# Reading a nanobody interface, side chain by side chain

The target is UPF0235 protein SAMN06264365_102498, from Actinomycetota.

Target sequence: MARREVPSGVSVPVRVRPGAGRTRVGGRYAGPRGPALIVAVGAPAVDGKATEAVRRALADALGVRPAEVALRIGATSRDKVFTVDAPAADLEPILARLLGA

Starting nanobody, numbered sequentially along the chain: QVQLQESGGGLVQPGGSLRLSCAASGFTLGNYSGSWVRQAPGEGREWVSYISSDGSKTYYADSVKGRFTIARDNVKNTLYLLMDSLKSDDTAVYYCARLSSYKDSDGYYWYFDVWGQGTQVTVSS

A model of the two together, with the target as the first chain:
Amino acid sequence: MARREVPSGVSVPVRVRPGAGRTRVGGRYAGPRGPALIVAVGAPAVDGKATEAVRRALADALGVRPAEVALRIGATSRDKVFTVDAPAADLEPILARLLGA
Amino acid sequence: QVQLQESGGGLVQPGGSLRLSCAASGFTLGNYSGSWVRQAPGEGREWVSYISSDGSKTYYADSVKGRFTIARDNVKNTLYLLMDSLKSDDTAVYYCARLSSYKDSDGYYWYFDVWGQGTQVTVSS
Repeated sequence: MARREVPSGVSVPVRVRPGAGRTRVGGRYAGPRGPALIVAVGAPAVDGKATEAVRRALADALGVRPAEVALRIGATSRDKVFTVDAPAADLEPILARLLGA
Repeated sequence: QVQLQESGGGLVQPGGSLRLSCAASGFTLGNYSGSWVRQAPGEGREWVSYISSDGSKTYYADSVKGRFTIARDNVKNTLYLLMDSLKSDDTAVYYCARLSSYKDSDGYYWYFDVWGQGTQVTVSS
């Protein structure tokens, strides 16, 4: 049988706010590359610690496992892009909620 | 040319009801999901509700669950927000918004690309 076609990953531009008092995912930041989802994490913006915290916070907010979320762009930047390996139709309403906050 | 226009806002007492409408022109609303977003004076935006393009899936913010109902009429090219049991905390400008997607070499992206002008809802005694 033909194998299932592998879809393109869903790209989620993110603006990281490190050193936050609590983890929060929601809201949009008007960045130089367009709208980005705001992700606040307690981890400092050093040595990739914020990146890992953001990846896990994003996975939790989207209802996917961390293994399904990967950093694509912005390893040393507060402006990051993650890919999410999940059906676009499942993510759309969640992203509408998070981006509209 | 592409436009969303809200109507139906107004002054209402606590416990009252309103129905907001969002008329689309220049595009077929049925090809898109829709959302309502509100903004109280001096506050950030708060997403209120989502409805899928065919109307089969609806979602609500916890602050409005059980009181608000999102609906669509794709023949009339219109979204609705039915608001019951209104509270003073519901006072805000209400916007409808079209969620678009696009694809580039890195994958799919979503963002709200068309916004209405907003309609004021004021809940006070």

All structures and binding effects here are computed, not measured.

## The CDRs against the target's helical face

Binder Y50, in CDR2, hydrogen-bonds to target E92 and rests against P93 and A96. Should we prioritize Y50I?

Result: No; predicted binding falls sharply. The variant cannot be placed reliably on the target. Isoleucine lacks both the ring and the hydroxyl, and either loss could matter.

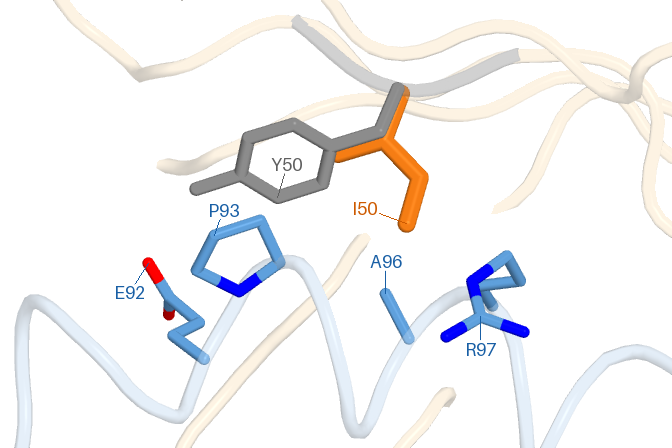
Y50I overlaid on the earlier pose near target E92, P93 and A96, with the old side chain gray, the new one orange and target residues blue. In every panel, a dashed line is a polar contact in that particular model; the text counts only contacts that most of the models share.

In CDR3, W110 contacts target V10, A88, E92 and L95, and hydrogen-bonds to E92. Does W110F leave binding unchanged?

Result: No, predicted binding rises greatly, and this variant becomes the baseline, our running best. Phenylalanine keeps the same neighbors without the hydrogen bond. Binder S33 now bonds to target E92, while binder D106 loses its salt bridge to target R72. The smaller ring probably fits this largely nonpolar patch better.

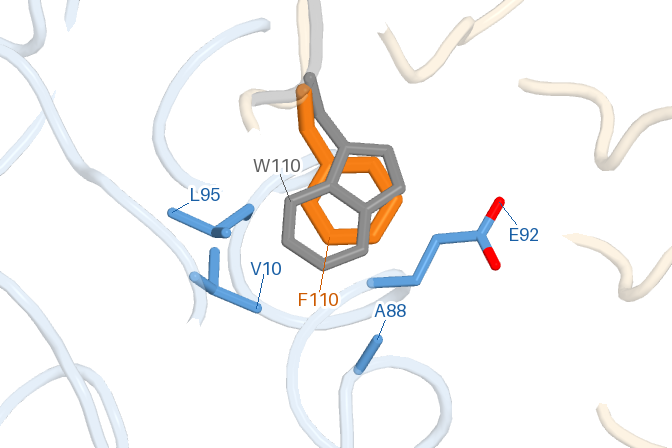
W110F among target V10, A88, E92 and L95.

Nearby, binder F112 lies against target A96, L99 and G100. Which way does binding move with F112H?

Result: Downward, in the prediction. Histidine retains only A96, and binder W115 loses contact with target R28. A polar ring seems a poor cover for this hydrophobic surface.

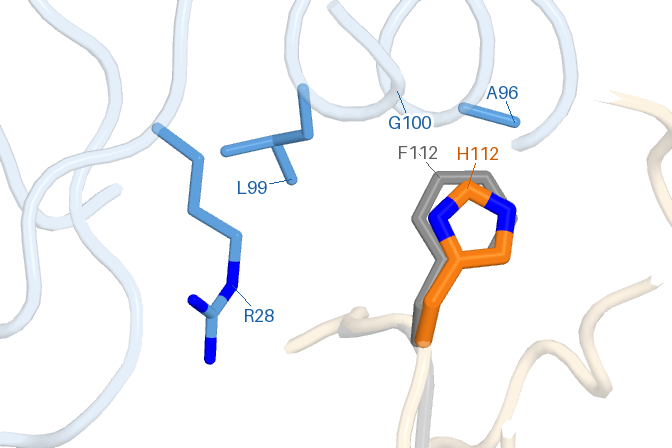
F112H with target R28, A96, L99 and G100.

S35, in CDR1, only grazes target A96. Is S35F worth making?

Result: No; modelled binding drops steeply. Phenylalanine reaches A96, but binder L99 loses its own contact there, suggesting that the added bulk crowds a useful neighbor.

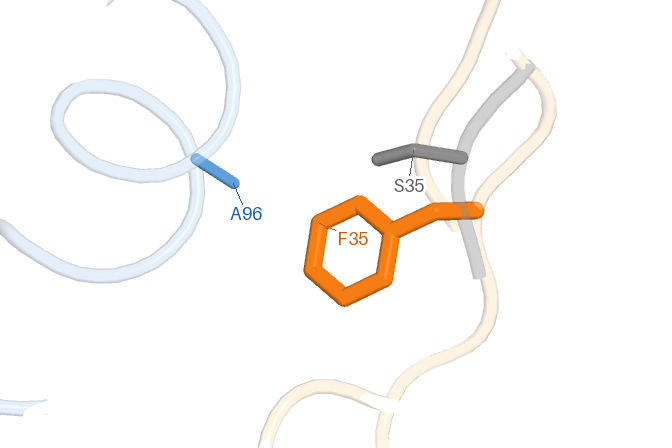
S35F beside target A96.

## CDR3, from helix to strand edge

Binder S105 has no lasting contact with the target. Does binding stay the same with S105M?

Result: Yes, predicted binding is about the same, so we keep serine. Methionine finds no steady partner either. Binder D106 trades a backbone hydrogen bond to target R72 for a salt bridge, without evident benefit.

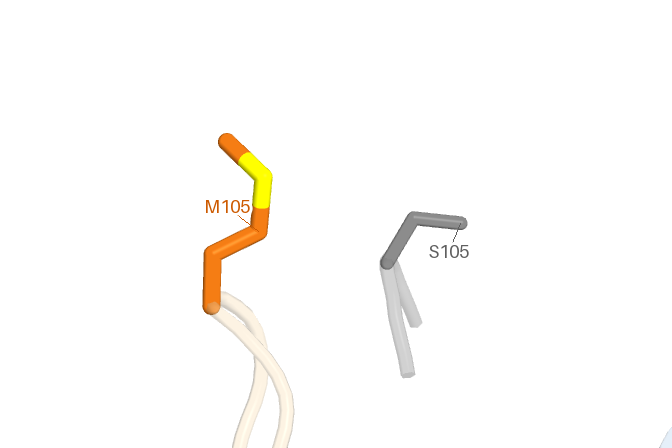
S105M, with the old binder overlaid on the new pose.

The binder's L99 sits against target E92 and A96. Where does L99V take binding?

Result: Far downward, by prediction, and no dependable pose emerges. Valine is shorter and branches closer to the backbone, so it may fail to reach the helix.

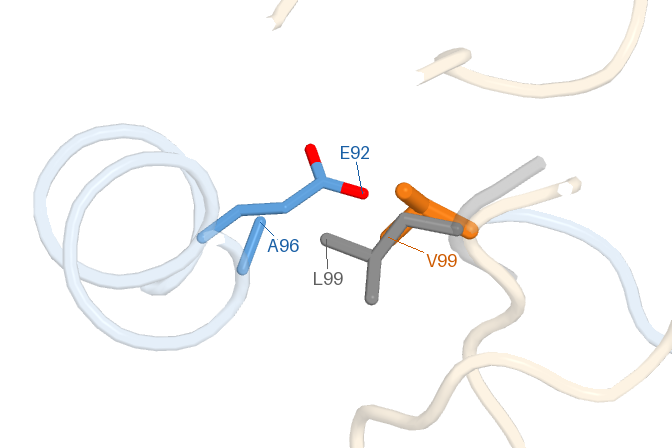
Binder L99V near target E92 and A96.

Binder Y108 touches target P7 and A88 while pairing backbone to backbone with S11. Does Y108L deserve priority?

Result: Yes; predicted binding improves, and Y108L joins W110F in the baseline. Leucine preserves the backbone pairing and settles against target V10, and binder D106 regains its salt bridge to target R72. Either the nonpolar fit or the restored charge pair could contribute.

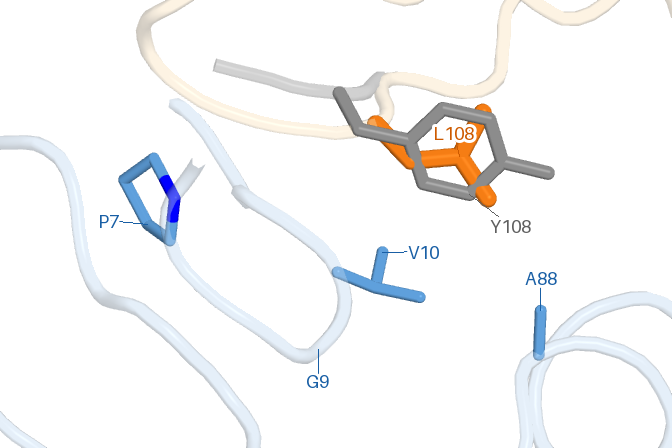
Y108L with target P7, G9, V10 and A88.

Binder D104 has no steady partner, G107 brushes target P7 and S11, and L108 holds target V10 and S11. Is binding unaffected by D104A/G107R/L108H?

Result: No, it is predicted to weaken. A104 stays unengaged, and R107 meets target S11 and T83. H108 swaps target V10 for A88 and adds a backbone bond to G9. Binder D106 loses both its backbone bond to target S11 and its bridge to R72. Those losses may outweigh the gains, but we cannot blame any one substitution.

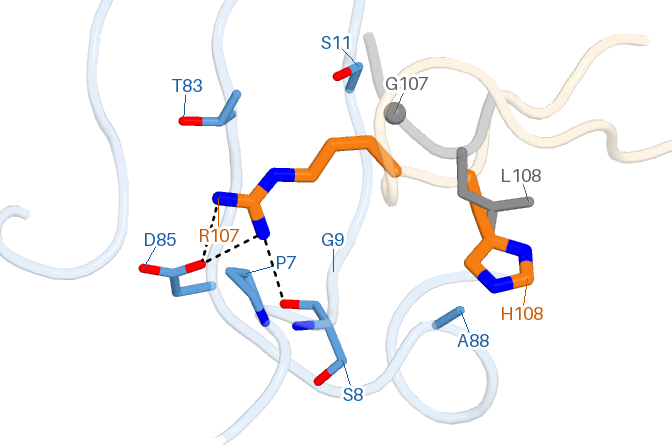
G107R/L108H near target G9, S11, T83 and A88.

Consider binder L108 alone, still against target V10. In which direction does L108W move binding?

Result: Downward, as modelled. Tryptophan keeps target V10 and the S11 pairing, adding contact with A88 and a backbone bond to G9. These contacts do not explain the decline.

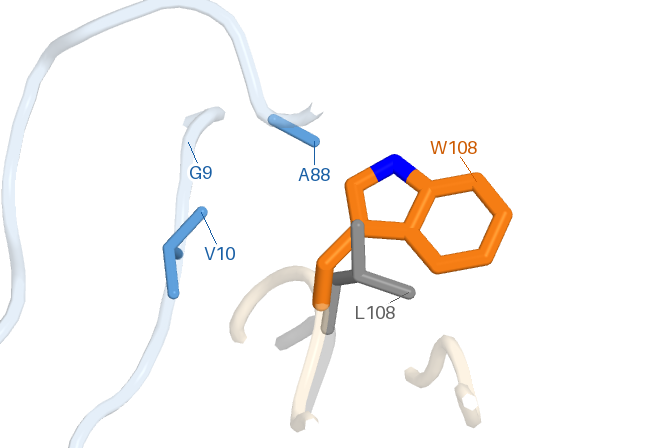
L108W beside target G9, V10 and A88.

## Along the helix, from A88 to G100

Y59, in CDR2, leans on target P93. Should Y59V move up our list?

Result: There is no particular reason; predicted binding hardly changes, and tyrosine stays. Valine only skims P93, but binder K57 now contacts that proline and may compensate.

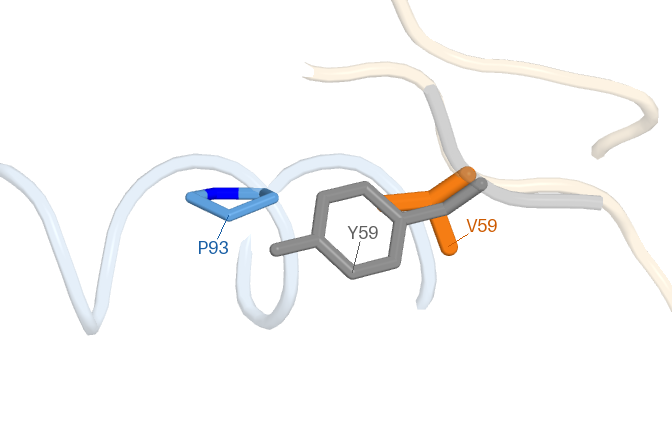
Y59V beside target P93.

Return to binder S35, at the fringe of target A96. Does the flexible side chain of S35M leave binding as it is?

Result: No, computed binding falls a long way. Methionine only brushes target A96 and G100. Binder V37 gains contact with G100 as W47 loses it, and binder K103 approaches the like-charged target R4. As with phenylalanine, extra bulk here appears to disturb the surrounding fit.

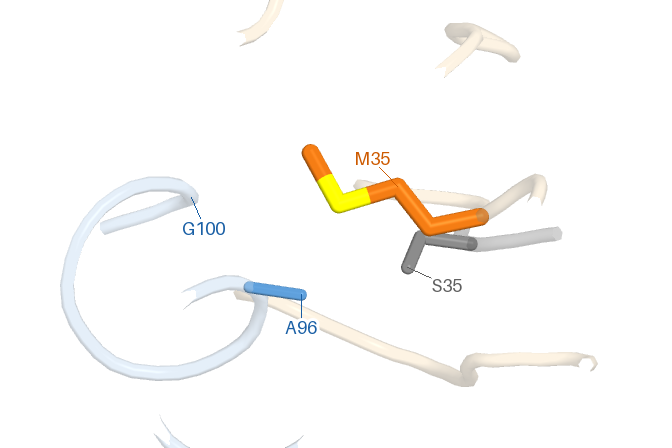
S35M near target A96 and G100.

Binder F110 nestles among target V10, A88, E92 and L95. Which way does binding go with the reversal F110W?

Result: Steeply downward, in the prediction. Tryptophan touches the same residues without recovering its original hydrogen bond to E92. Comparisons in both directions now favor phenylalanine, plausibly for its shape.

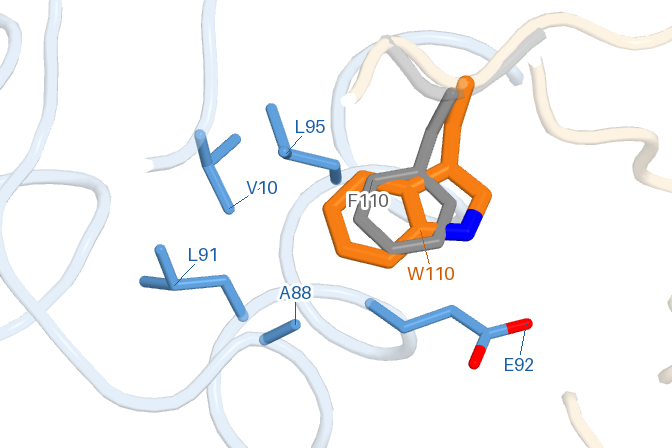
F110W among target V10, A88, L91, E92 and L95.

## CDR2 and CDR3 across the binding surface

Binder S105 still lacks a steady partner. Is there a case for making S105L?

Result: Not particularly; expected binding is about level, and the baseline stands. Like methionine, leucine makes no lasting contact, so this side chain probably contributes little to the interface.

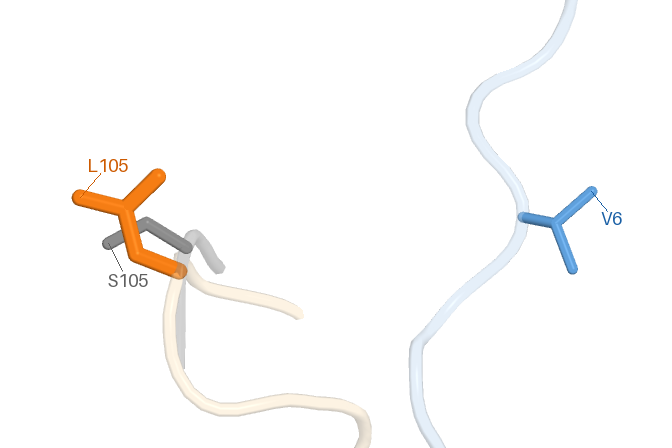
S105L with target V6.

Binder Y59 contacts target P93, D104 remains free, and F112 covers target A96 and L99. Does binding hold steady with Y59D/D104T/F112L?

Result: No, predicted binding declines. Neither D59 nor T104 engages the target, and L112 keeps only target L99, although binder K57 gains a hydrogen bond to the backbone of target A89. Thinner coverage of the helix is a plausible cause, but the substitutions are not tested separately.

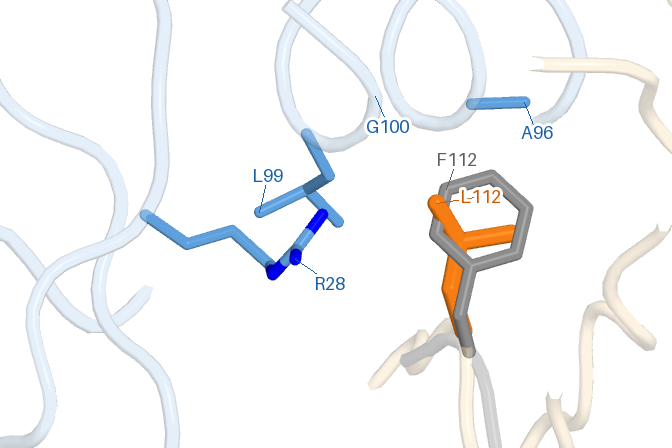
F112L with target R28, A96, L99 and G100.

Binder D106 makes a backbone hydrogen bond to target S11 and lies against R72, forming a salt bridge. Where does binding move with D106E?

Result: Essentially nowhere, by prediction, so aspartate stays. Glutamate preserves all these interactions, suggesting that the site accommodates a longer acid without rewarding it.

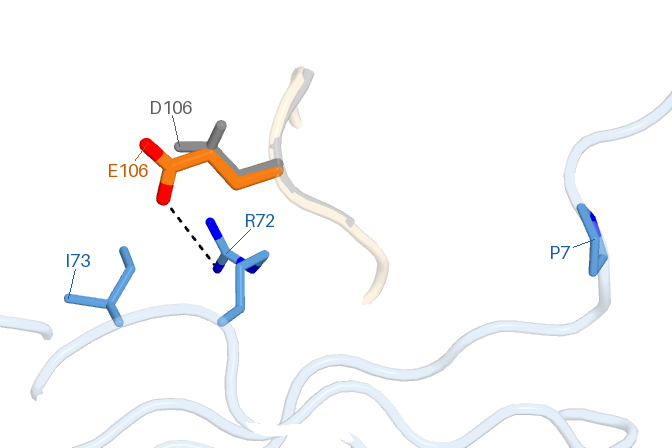
D106E near target P7, R72 and I73.

Binder L99 touches target E92 and A96. Binder Y109 rests on target S11 and P13 and hydrogen-bonds to R72, while F110 fills the patch around target V10 and L95. Should we prioritize L99V/Y109H/F110I?

Result: No; predicted binding is much weaker, with no trustworthy pose to inspect. L99V is damaging alone and could suffice to explain this, leaving the effects of the other substitutions unknown.

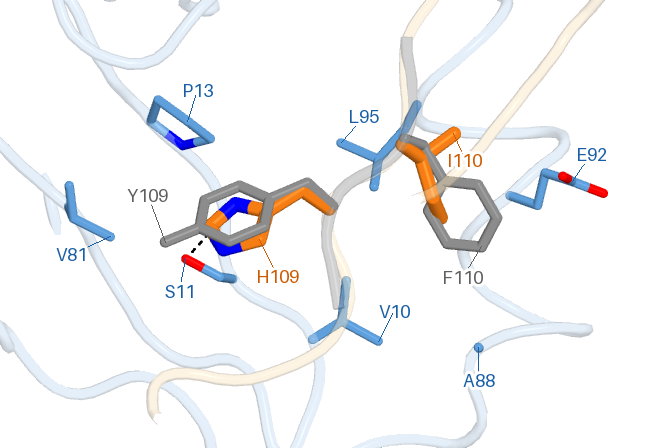
Y109H/F110I near target V10, S11, P13, E92 and L95.

S53, in CDR2, has no steady target contact. Binder D106 bridges to target R72, L108 touches target V10, and both bond to S11. Does S53K/D106Y/L108W leave binding unchanged?

Result: No, predicted binding rises, and all three substitutions enter the baseline. K53 finds no lasting partner. Y106 gives up the salt bridge but keeps the S11 bond and still lies against R72, as aromatic rings often do with arginine. W108 touches target A88 and pairs with the backbone of G9 and S11. Since L108W alone is unfavorable, the gain presumably depends on one or both of its companions.

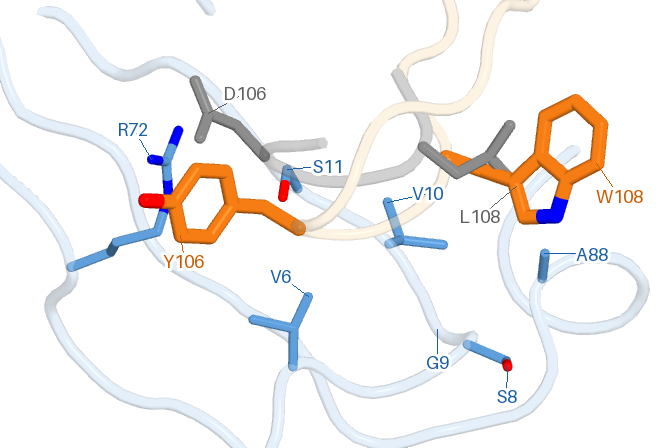
D106Y/L108W near target G9, V10, S11, R72 and A88.

## The interface as a whole

The best design overall is S53K/D106Y/Y108W/W110F relative to the start. It is predicted to bind far better than the starting nanobody, and its interface is modelled with confidence.

Final sequence: QVQLQESGGGLVQPGGSLRLSCAASGFTLGNYSGSWVRQAPGEGREWVSYISKDGSKTYYADSVKGRFTIARDNVKNTLYLLMDSLKSDDTAVYYCARLSSYKDSYGWYFYFDVWGQGTQVTVSS

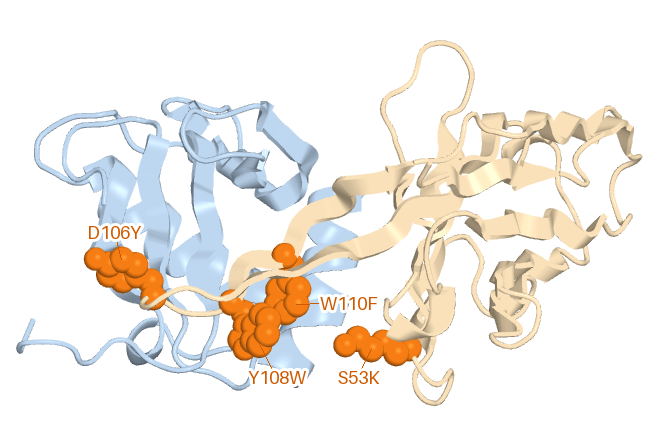
The final complex, with the target pale blue, the binder pale orange and side chains that differ from the start shown as orange spheres.

What, then, does this target want? Along its helix, the predictions favor well-sized nonpolar and aromatic side chains: phenylalanine at binder positions 110 and 112, leucine at 99 and tyrosine at 50. Binder Y50 and S33 supply hydrogen bonds to target E92, and framework W47 covers target R97 and G100.

At the strand edge, the favored designs keep the backbone of binder position 108 paired with target S11. Leucine is the best single substitution tried there, while tryptophan does well alongside K53 and Y106. In that combination, binder Y106 and Y109 engage target R72 without a salt bridge.

The predictions argue against bulk at binder position 35, isoleucine at 50, valine at 99, tryptophan at 110 and histidine at 112. They offer little reward for hydrophobic residues at 105 or valine at 59, and they repeatedly show that added contacts need not mean a better fit.